Student: The target is a DUF6678 family protein from Betaproteobacteria.

Target sequence: MNPMMNDTKWEELRAAMHALSDAPQWRNKIVGTGYESPWDGEWFHHFRKGGYADLEWVEIKVNSPSQEQAVLAALKAIHLPGHRTGVGFKIYGHLKPGQFIDYV

Starting minibinder sequence: MFKVYRAFADYDEFVGEAKSLKEAKEKIKEYVKEELDDPDIEVKVKIKKYEDYYEAVAKAKFKKGGIRYIAFLIEDEDN

Folding the sequences together gives this model.
Amino acid sequence: MNPMMNDTKWEELRAAMHALSDAPQWRNKIVGTGYESPWDGEWFHHFRKGGYADLEWVEIKVNSPSQEQAVLAALKAIHLPGHRTGVGFKIYGHLKPGQFIDYV
Amino acid sequence: MFKVYRAFADYDEFVGEAKSLKEAKEKIKEYVKEELDDPDIEVKVKIKKYEDYYEAVAKAKFKKGGIRYIAFLIEDEDN
């Protein structure tokens, strides 16, 4: 797996999402175990728990056009590696060999 | 008295003490300008209040258009 993020960018994502008036839900996938978390709405304490070193990806769910616009603006401002999904956005902490990703 | 910390993933780093929430916001702005090594950035602080502590986010906008986000905790030691 090839790392795509550093702690500073994850900290900025956490802070940006917490600062939104309508903060979105998130879930993550862990490198190695392949564990995928349930959806969580708490960014300040829950998102940082355990650090960021083993995050393969984080998915962000958006439920309205206004929430989507606010989230997208923050993701672009931080310049995060990721893309849109059917439910929102996915941000990568690690890529598989041969995998390529653009920035949001 | 308020105690201000920068909220990292695994620990909180003590920033300073303040006699009021207004002073705490100013300490956060000063910290951010020093941390980002740019005295000219515009820093705005949003605070969410809980019973006896606060969660704060500083949004720093560089003159040339870059944006950074930094998270803080503010603990109210006295009422």
């Amino acid at each position: 797996m090839n790392p795509m993020m550093n702690d500073t960018k994850w900290e900025e994502l956490r802070a940006a999402m917490h600062a939104l008036s309508d903060a979105p839900q998130w879930r993550n996938k862990i490198v190695g175990t392949g564990y995928e978390s349930p959806w969580d709405g708490e960014w300040f304490h829950h998102f940082r728990k355990g650090g960021y070193a083993d995050l393969e990806w984080v998915e962000i769910k958006v439920n309205s056009p206004s929430q989507e616009q606010a989230v997208l603006a923050a993701l672009k401002a931080i310049h995060l590696p990721g893309h849109r999904t059917g439910v929102g956005f996915k941000i990568y902490g690690h890529l598989k060999p041969g995998q390529f990703i653009d920035y949001v | 008295m308020f105690k201000v910390y920068r909220a990292f993933a695994d620990y909180d780093e003590f920033v300073g003490e303040a006699k009021s929430l207004k002073e705490a916001k100013e300490k956060i702005k000063e910290y951010v300008k020093e941390e980002l090594d740019d005295p000219d950035i515009e820093v705005k602080v949003k605070i969410k209040k809980y019973e006896d502590y606060y969660e704060a986010v500083a949004k720093a906008k560089f003159k040339k258009g870059g944006i950074r986000y930094i998270a803080f905790l503010i603990e109210d030691e006295d009422n």

All structures and binding effects here are computed, not measured.

E55D+Y69I in the binder: keep or toss?

Tutor: Toss; predicted binding worsens greatly. The binder's Glu55, on strand 4, hydrogen-bonds to target His18 and His45. Its Tyr69, on strand 5, lies against target Glu12, Ala16 and Ile78. The variant has no reliable bound pose. Aspartate may be too short to reach both histidines, and isoleucine lacks the broad ring, but either swap could be responsible.

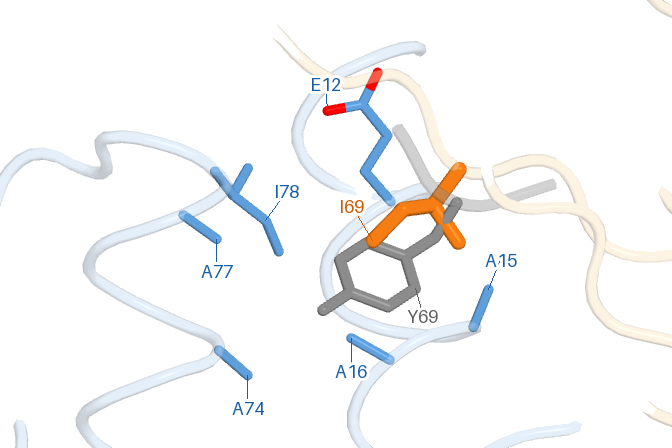
Y69I near target Glu12, Ala16 and Ile78, with the old side chain gray, the new one orange and target residues blue. Dashes in these pictures mark polar contacts in a single prediction; only those that persist from model to model count as bonds in the text.

Student: Weaker or stronger: the binder with Y69K+A71Y?

Tutor: Much weaker, by prediction, with no convincing placement on the target. Lysine puts a flexible, charged chain where the binder's ring covers a partly nonpolar patch. Also on strand 5, the small Ala71 rests against target Phe44, where tyrosine may not fit.

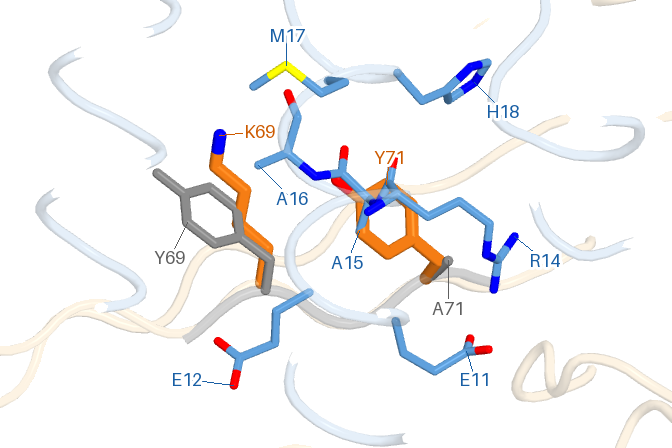
Y69K+A71Y laid onto the earlier design's pose, near target Glu12, Arg14, Ala15 and Ala16.

Student: Is D10N an improvement or a regression?

Tutor: Neither; predicted binding is on par. The binder's loop residue Asp10 only grazes target Gly50 and Gly51, and asparagine makes no lasting contact, so the charge seems dispensable. Binder Lys46 gains packing and a hydrogen bond with target Ala19, to no evident benefit. The starting sequence remains the best design so far.

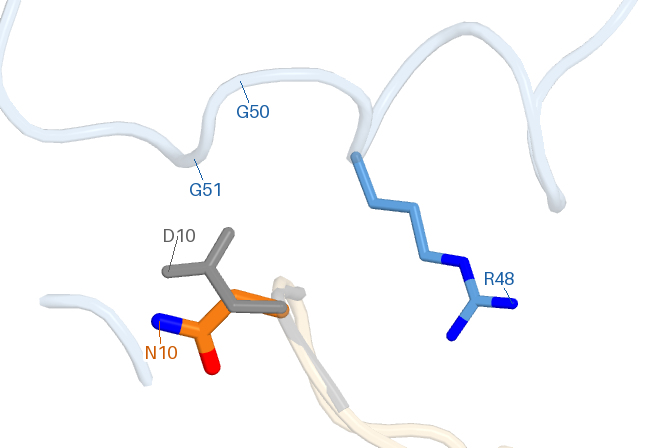
D10N beside target Arg48, Gly50 and Gly51.

Student: What's K48E+Y50L likely to do to binding?

Tutor: Likely diminish it sharply. The binder's Lys48, on strand 3, leans on target His18 and hydrogen-bonds to its backbone, while the loop residue Tyr50 just brushes that histidine. No dependable complex emerges after the swaps. Glutamate cannot donate a hydrogen bond as lysine does, which may contribute.

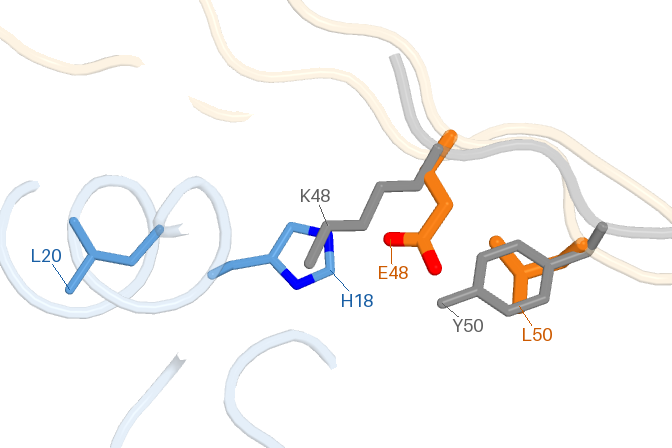
K48E+Y50L beside target His18 and Leu20.

Student: Gain, loss or no change from Y69I alone?

Tutor: A large predicted loss. This single swap leaves the binder without a clear pose. Besides packing, its Tyr69 has a backbone hydrogen bond with target Glu12. Isoleucine is hydrophobic and suits strands, so the position probably needs something more specific, such as tyrosine's reach and flat shape.

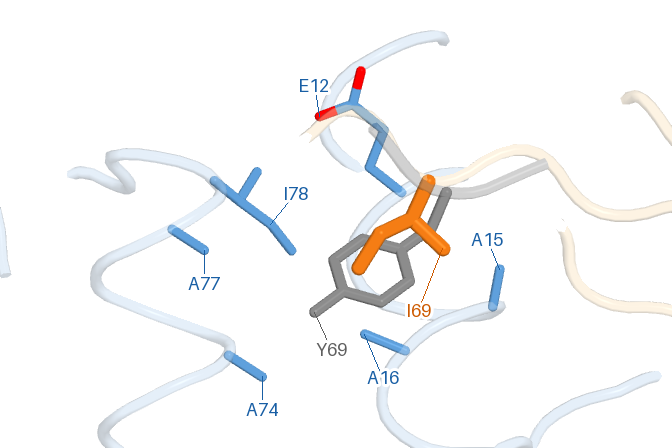
Y69I facing target Glu12, Ala16 and Ile78.

Student: K46I+K48Y: keep or toss?

Tutor: Toss; modelled binding is far worse. On binder strand 3, Ile46 skims target Ala19 as lysine did, and Tyr48 preserves the contacts with target His18. The changes lie elsewhere: binder Glu55 stops packing against that histidine, and binder Tyr69 loses its backbone hydrogen bond with target Glu12 while picking up Ala15. The binder may sit a little differently, though the contacts hardly explain so large a drop.

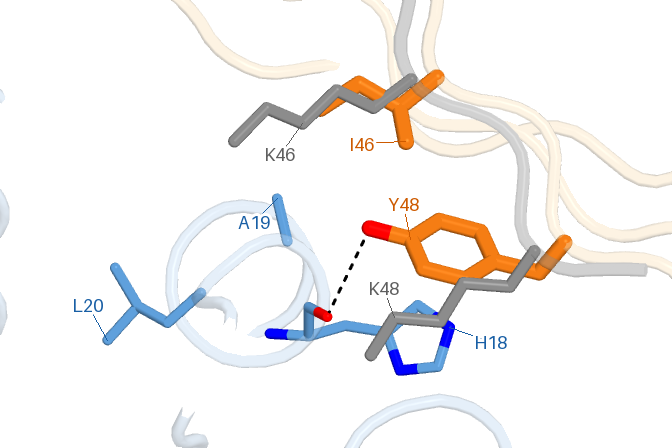
K46I+K48Y near target His18, Ala19 and Leu20.

Student: Weaker or stronger with A7L+F8M+I67G+F72Y?

Tutor: Far weaker in the prediction, which finds no firm docking position. Beforehand, binder Ala7 and Phe8 make backbone hydrogen bonds with target Arg14 and Arg48. Binder Ile67 meets target Ala77, and binder Phe72 scarcely reaches target Phe44. Leucine could crowd strand 1, and glycine could loosen strand 5, but their effects can't be separated.

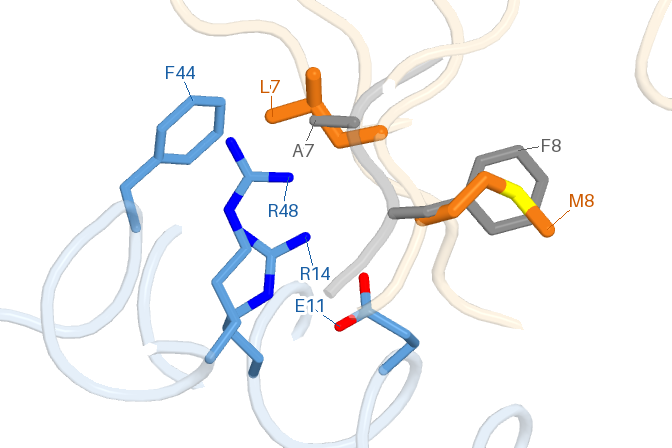
A7L+F8M among target Glu11, Arg14, Phe44 and Arg48.

Student: Is A9H+K46V+E55D+V57M an improvement or a regression?

Tutor: A severe predicted regression, leaving the pose uncertain. Binder Ala9 sits against target Tyr52, and binder Val57 against target Ala15 and Ala19, so larger replacements may crowd those spots. The binder also has its Glu55 shortened again and loses the marginal Lys46. No single swap can take the blame.

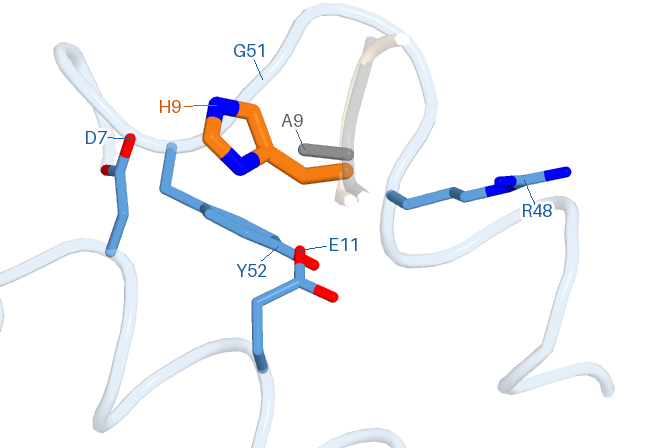
A9H laid onto the earlier design's pose, near target Glu11, Gly51 and Tyr52.

Student: What's F8W+E55N+R68N+Y69H likely to do to binding?

Tutor: Likely reduce it greatly. The binder's Arg68 forms a salt bridge with target Glu12, which neutral asparagine cannot reproduce. The swaps also shrink the binder's Glu55 and Tyr69 and enlarge its Phe8. With no trustworthy pose and so much altered, the cause stays open.

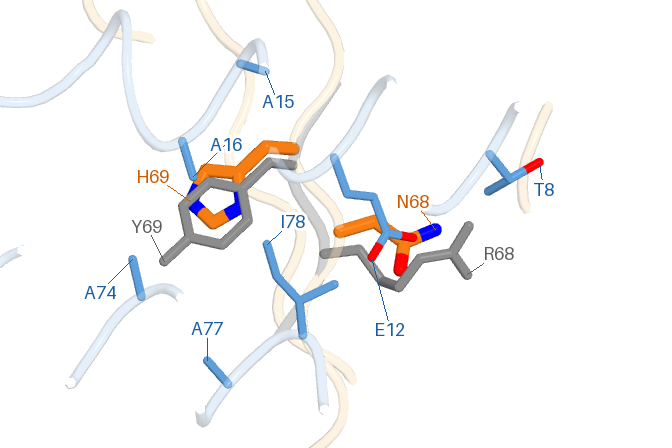
R68N+Y69H near target Thr8, Glu12, Ala16 and Ile78.

Student: Gain, loss or no change from A9I+Y69F+F72L+L73R?

Tutor: A heavy computed loss, without a settled complex. Phenylalanine keeps the ring of binder Tyr69 and drops its hydroxyl, but that doesn't prove the hydroxyl matters. The binder's Leu73, a nonpolar partner for target Phe44, becomes charged at the same time, its Ala9 grows bulkier, and its peripheral Phe72 shrinks.

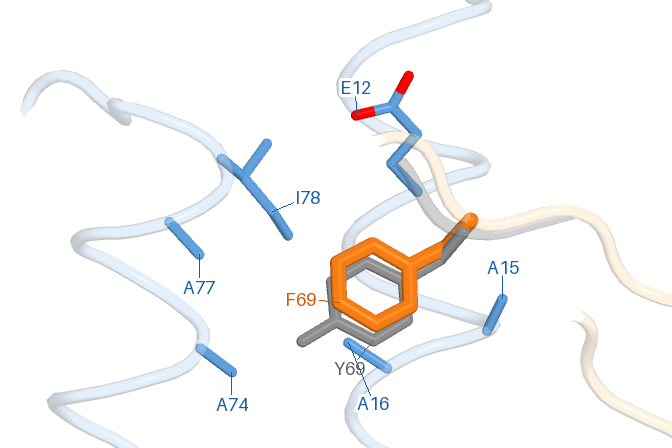
Y69F beside target Glu12, Ala16 and Ile78.

Student: K48V+E55L+I67Y+L73Y: keep or toss?

Tutor: Toss; expected binding falls steeply, and the pose is unresolved. Valine and leucine cannot supply the side-chain hydrogen bonds that binder Lys48 and Glu55 make to the target's histidines. The new tyrosines also add bulk where the binder meets target Ala77 and Phe44. Either problem could matter.

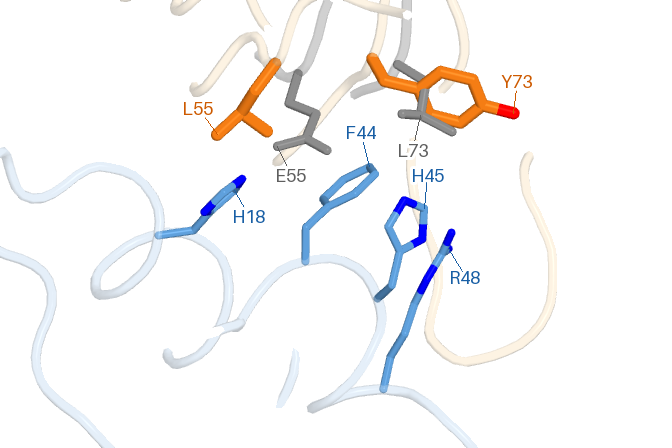
E55L+L73Y near target His18, Phe44, His45 and Arg48.

Student: Weaker or stronger with F8K+Y53H?

Tutor: Stronger, by prediction, so both loop swaps enter the best design so far. Binder Lys8 retains the backbone hydrogen bond with target Arg48, and binder Arg6 gains a salt bridge to target Glu11. Extra positive charge may suit that acidic neighbour. However, binder His53 only brushes target His45, to which tyrosine hydrogen-bonded, and binder Lys48 and Ala71 lose packing. The contacts explain the gain only partly, and neither swap earns the credit alone.

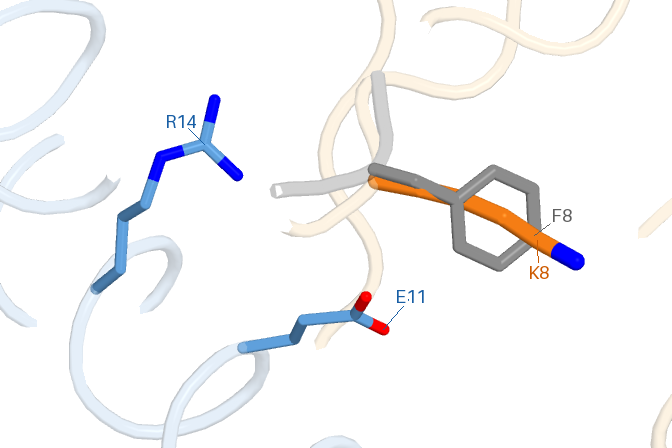
F8K near target Glu11 and Arg14.

Student: Is A9E+D10E+Y69M+F72W an improvement or a regression over that design?

Tutor: A major predicted regression, with no credible bound arrangement. Binder Ala9 has a backbone hydrogen bond with target Glu11, so a glutamate there might be repelled. Methionine may also stand in poorly for the binder's Tyr69 ring. The other two positions have little target contact to lose.

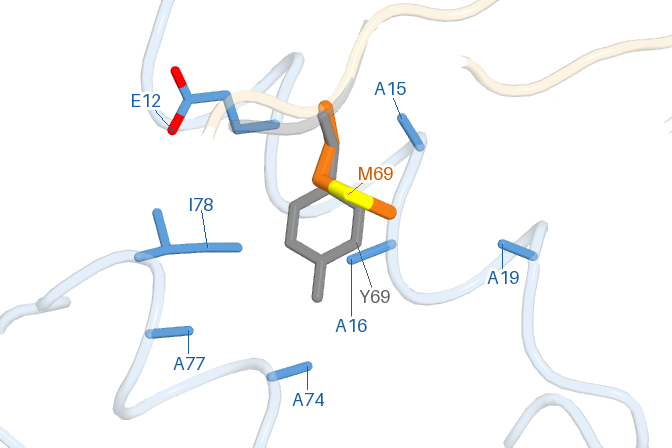
Y69M near target Glu12, Ala16, Ala19 and Ile78.

Student: What's R6W+E55L+V57I+I67H likely to do to binding?

Tutor: Likely weaken it a great deal. The binder gives up the charge pairing Arg6 with target Glu11, and the Glu55 carboxylate that spans target His18 and His45. Its Val57 and Ile67, which rest on target alanines, change too. The variant can't be placed reliably, so these are only candidate causes.

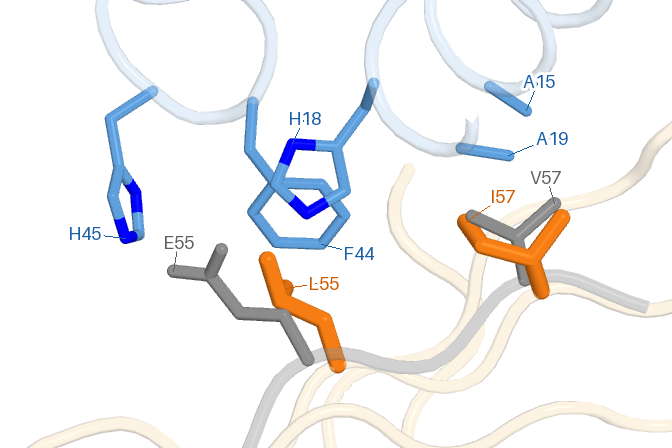
E55L+V57I near target Ala15, His18, Ala19, Phe44 and His45.

Student: Gain, loss or no change from D12Q+E55Y?

Tutor: A large loss in modelled binding, and no well-defined pose. The binder's Asp12, on strand 2, forms a salt bridge with target Arg48, and glutamine lacks the charge for it. Tyrosine is probably too bulky to copy binder Glu55 between the histidines. That glutamate lies near the like-charged target Glu42, yet every variant replacing it fares badly, though always with other swaps present.

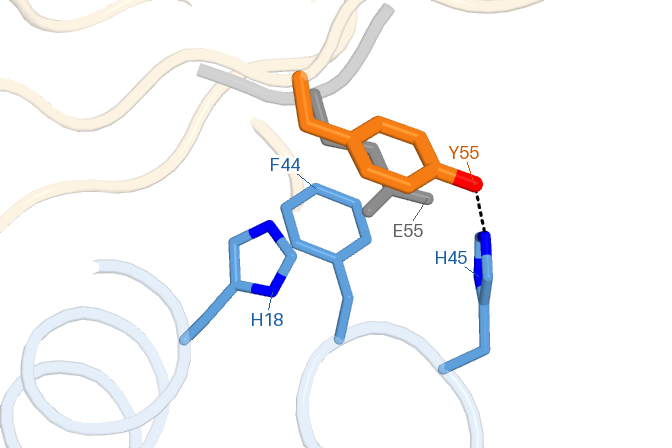
E55Y beside target His18, Phe44 and His45.

Student: A7L+A9V: keep or toss?

Tutor: Toss; predicted binding worsens, though less drastically. Both binder residues pack more widely: Leu7 against target Arg14, Phe44 and Arg48, and Val9 against target Asp7, Glu11 and Tyr52. But both lose their backbone hydrogen bonds. The binder's Arg6 salt bridge and Leu73 packing also go, while its Lys48 gains contacts. The added bulk plausibly holds this stretch of backbone away from the target.

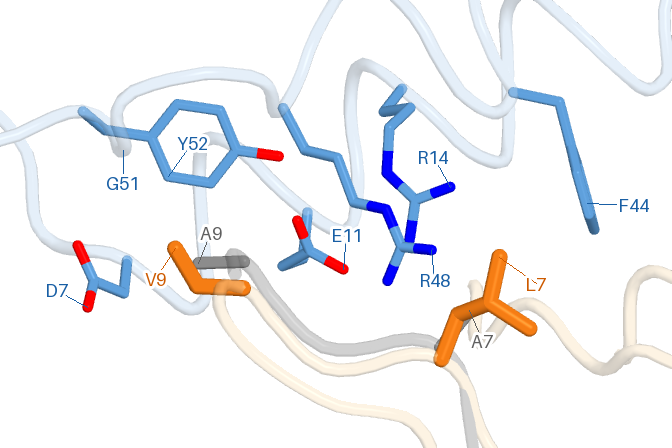
A7L+A9V among target Asp7, Glu11, Arg14, Phe44, Arg48 and Tyr52.

Student: Weaker or stronger with A56L?

Tutor: Stronger, as computed, and it joins the best design so far. On binder strand 4, Ala56 hardly meets target Phe44, and leucine has no consistent target contact. Elsewhere, binder Asp10 gains packing and a hydrogen bond with target Gly50, and binder Tyr11 gains a backbone hydrogen bond with target Arg48. Side chains alternate faces along a strand, so with positions 55 and 57 facing the target, Leu56 probably points into the binder's core and helps indirectly.

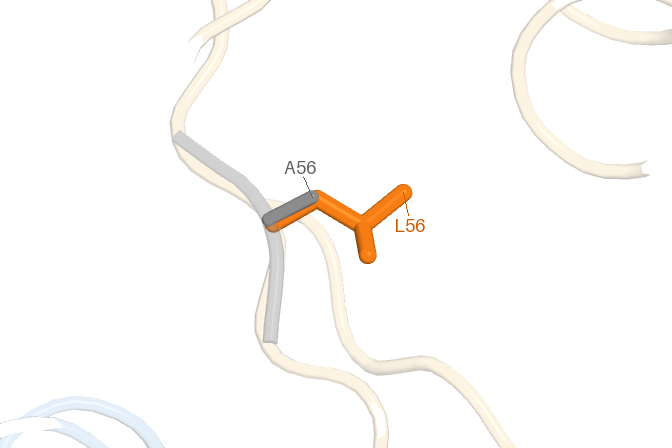
A56L, with no target residue close enough to be drawn.

Student: Is D12E+A71L an improvement or a regression?

Tutor: A steep predicted regression, with the docking left in doubt. Glutamate keeps the charge of binder Asp12, but its length may misalign the bridge to target Arg48. Binder Ala71 lies just within reach of target Arg14, Ala15 and Phe44, a gap that may be too tight for leucine.

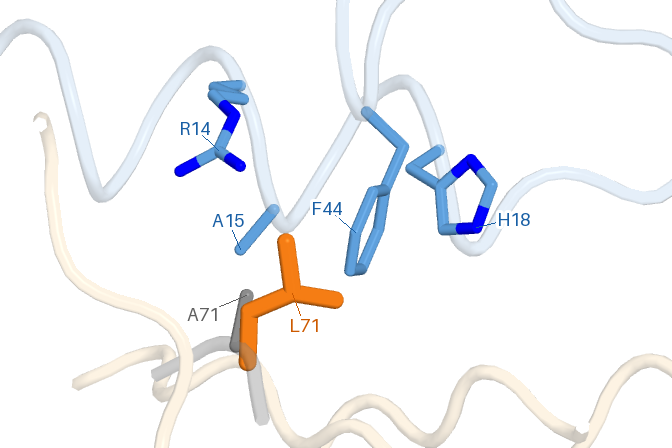
A71L facing target Arg14, Ala15, His18 and Phe44.

Student: What's A9V+S20T+Y50K+I67V likely to do to binding?

Tutor: Likely enhance it, so all four swaps carry forward. Binder Val9 keeps the backbone hydrogen bond with target Glu11 and extends its packing from target Tyr52 to Gly51. This hints that the earlier trouble with A7L+A9V involved leucine or the pairing, although the surrounding sequence differs. Binder Thr20 and Lys50 have no persistent target contact, and Val67 meets target Ala77 more lightly than isoleucine did. Binder Lys48 adds a hydrogen bond to the backbone of target Leu20, while the binder's Arg6 bridge and Asp10 contacts disappear. Which swap drives the gain is unclear.

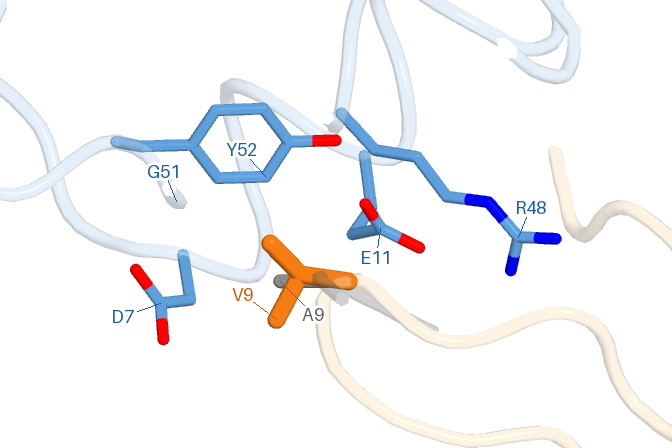
A9V near target Glu11, Gly51 and Tyr52.

Student: Which design comes out best overall?

Tutor: That one, carrying F8K+A9V+S20T+Y50K+Y53H+A56L+I67V. It is predicted to bind far better than the start, with a confidently modelled interface in which binder His53 does hydrogen-bond to target His45.

Final sequence: MFKVYRAKVDYDEFVGEAKTLKEAKEKIKEYVKEELDDPDIEVKVKIKKKEDHYELVAKAKFKKGGVRYIAFLIEDEDN

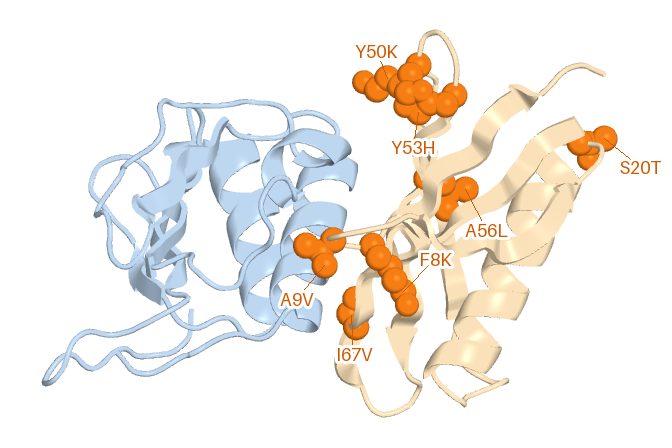
The whole final complex, with the target pale blue, the binder pale orange and side chains that differ from the start as orange spheres.

Student: So what does this target want from a binder?

Tutor: The predictions favor a sheet laid across the target's helices, with tyrosine at binder position 69 covering target Glu12, Ala16 and Ile78. That preference has the most direct support, since isoleucine alone is very costly there. Less direct evidence favors glutamate at binder position 55, spanning target His18 and His45, and lysine at 48, reaching the backbone of target His18 and Leu20. The best design also retains salt bridges from binder Asp12 to target Arg48 and from binder Arg68 to target Glu12.

For packing, they favor modest nonpolar side chains: binder Val57 over target Ala15 and Ala19, and binder Ala7 and Leu73 against target Phe44. Binder positions 7 to 9 do best with their backbone hydrogen bonds intact, which lysine at 8 and valine at 9 can allow. Leucine at 56 seems to help from behind the interface.

They disfavor variants that enlarge the binder's alanines at 7 and 71 or strip its polar side chains from the target's histidines, though those warnings rest on combined swaps. Every predicted gain leaves binder Lys48, Glu55 and Tyr69 in place.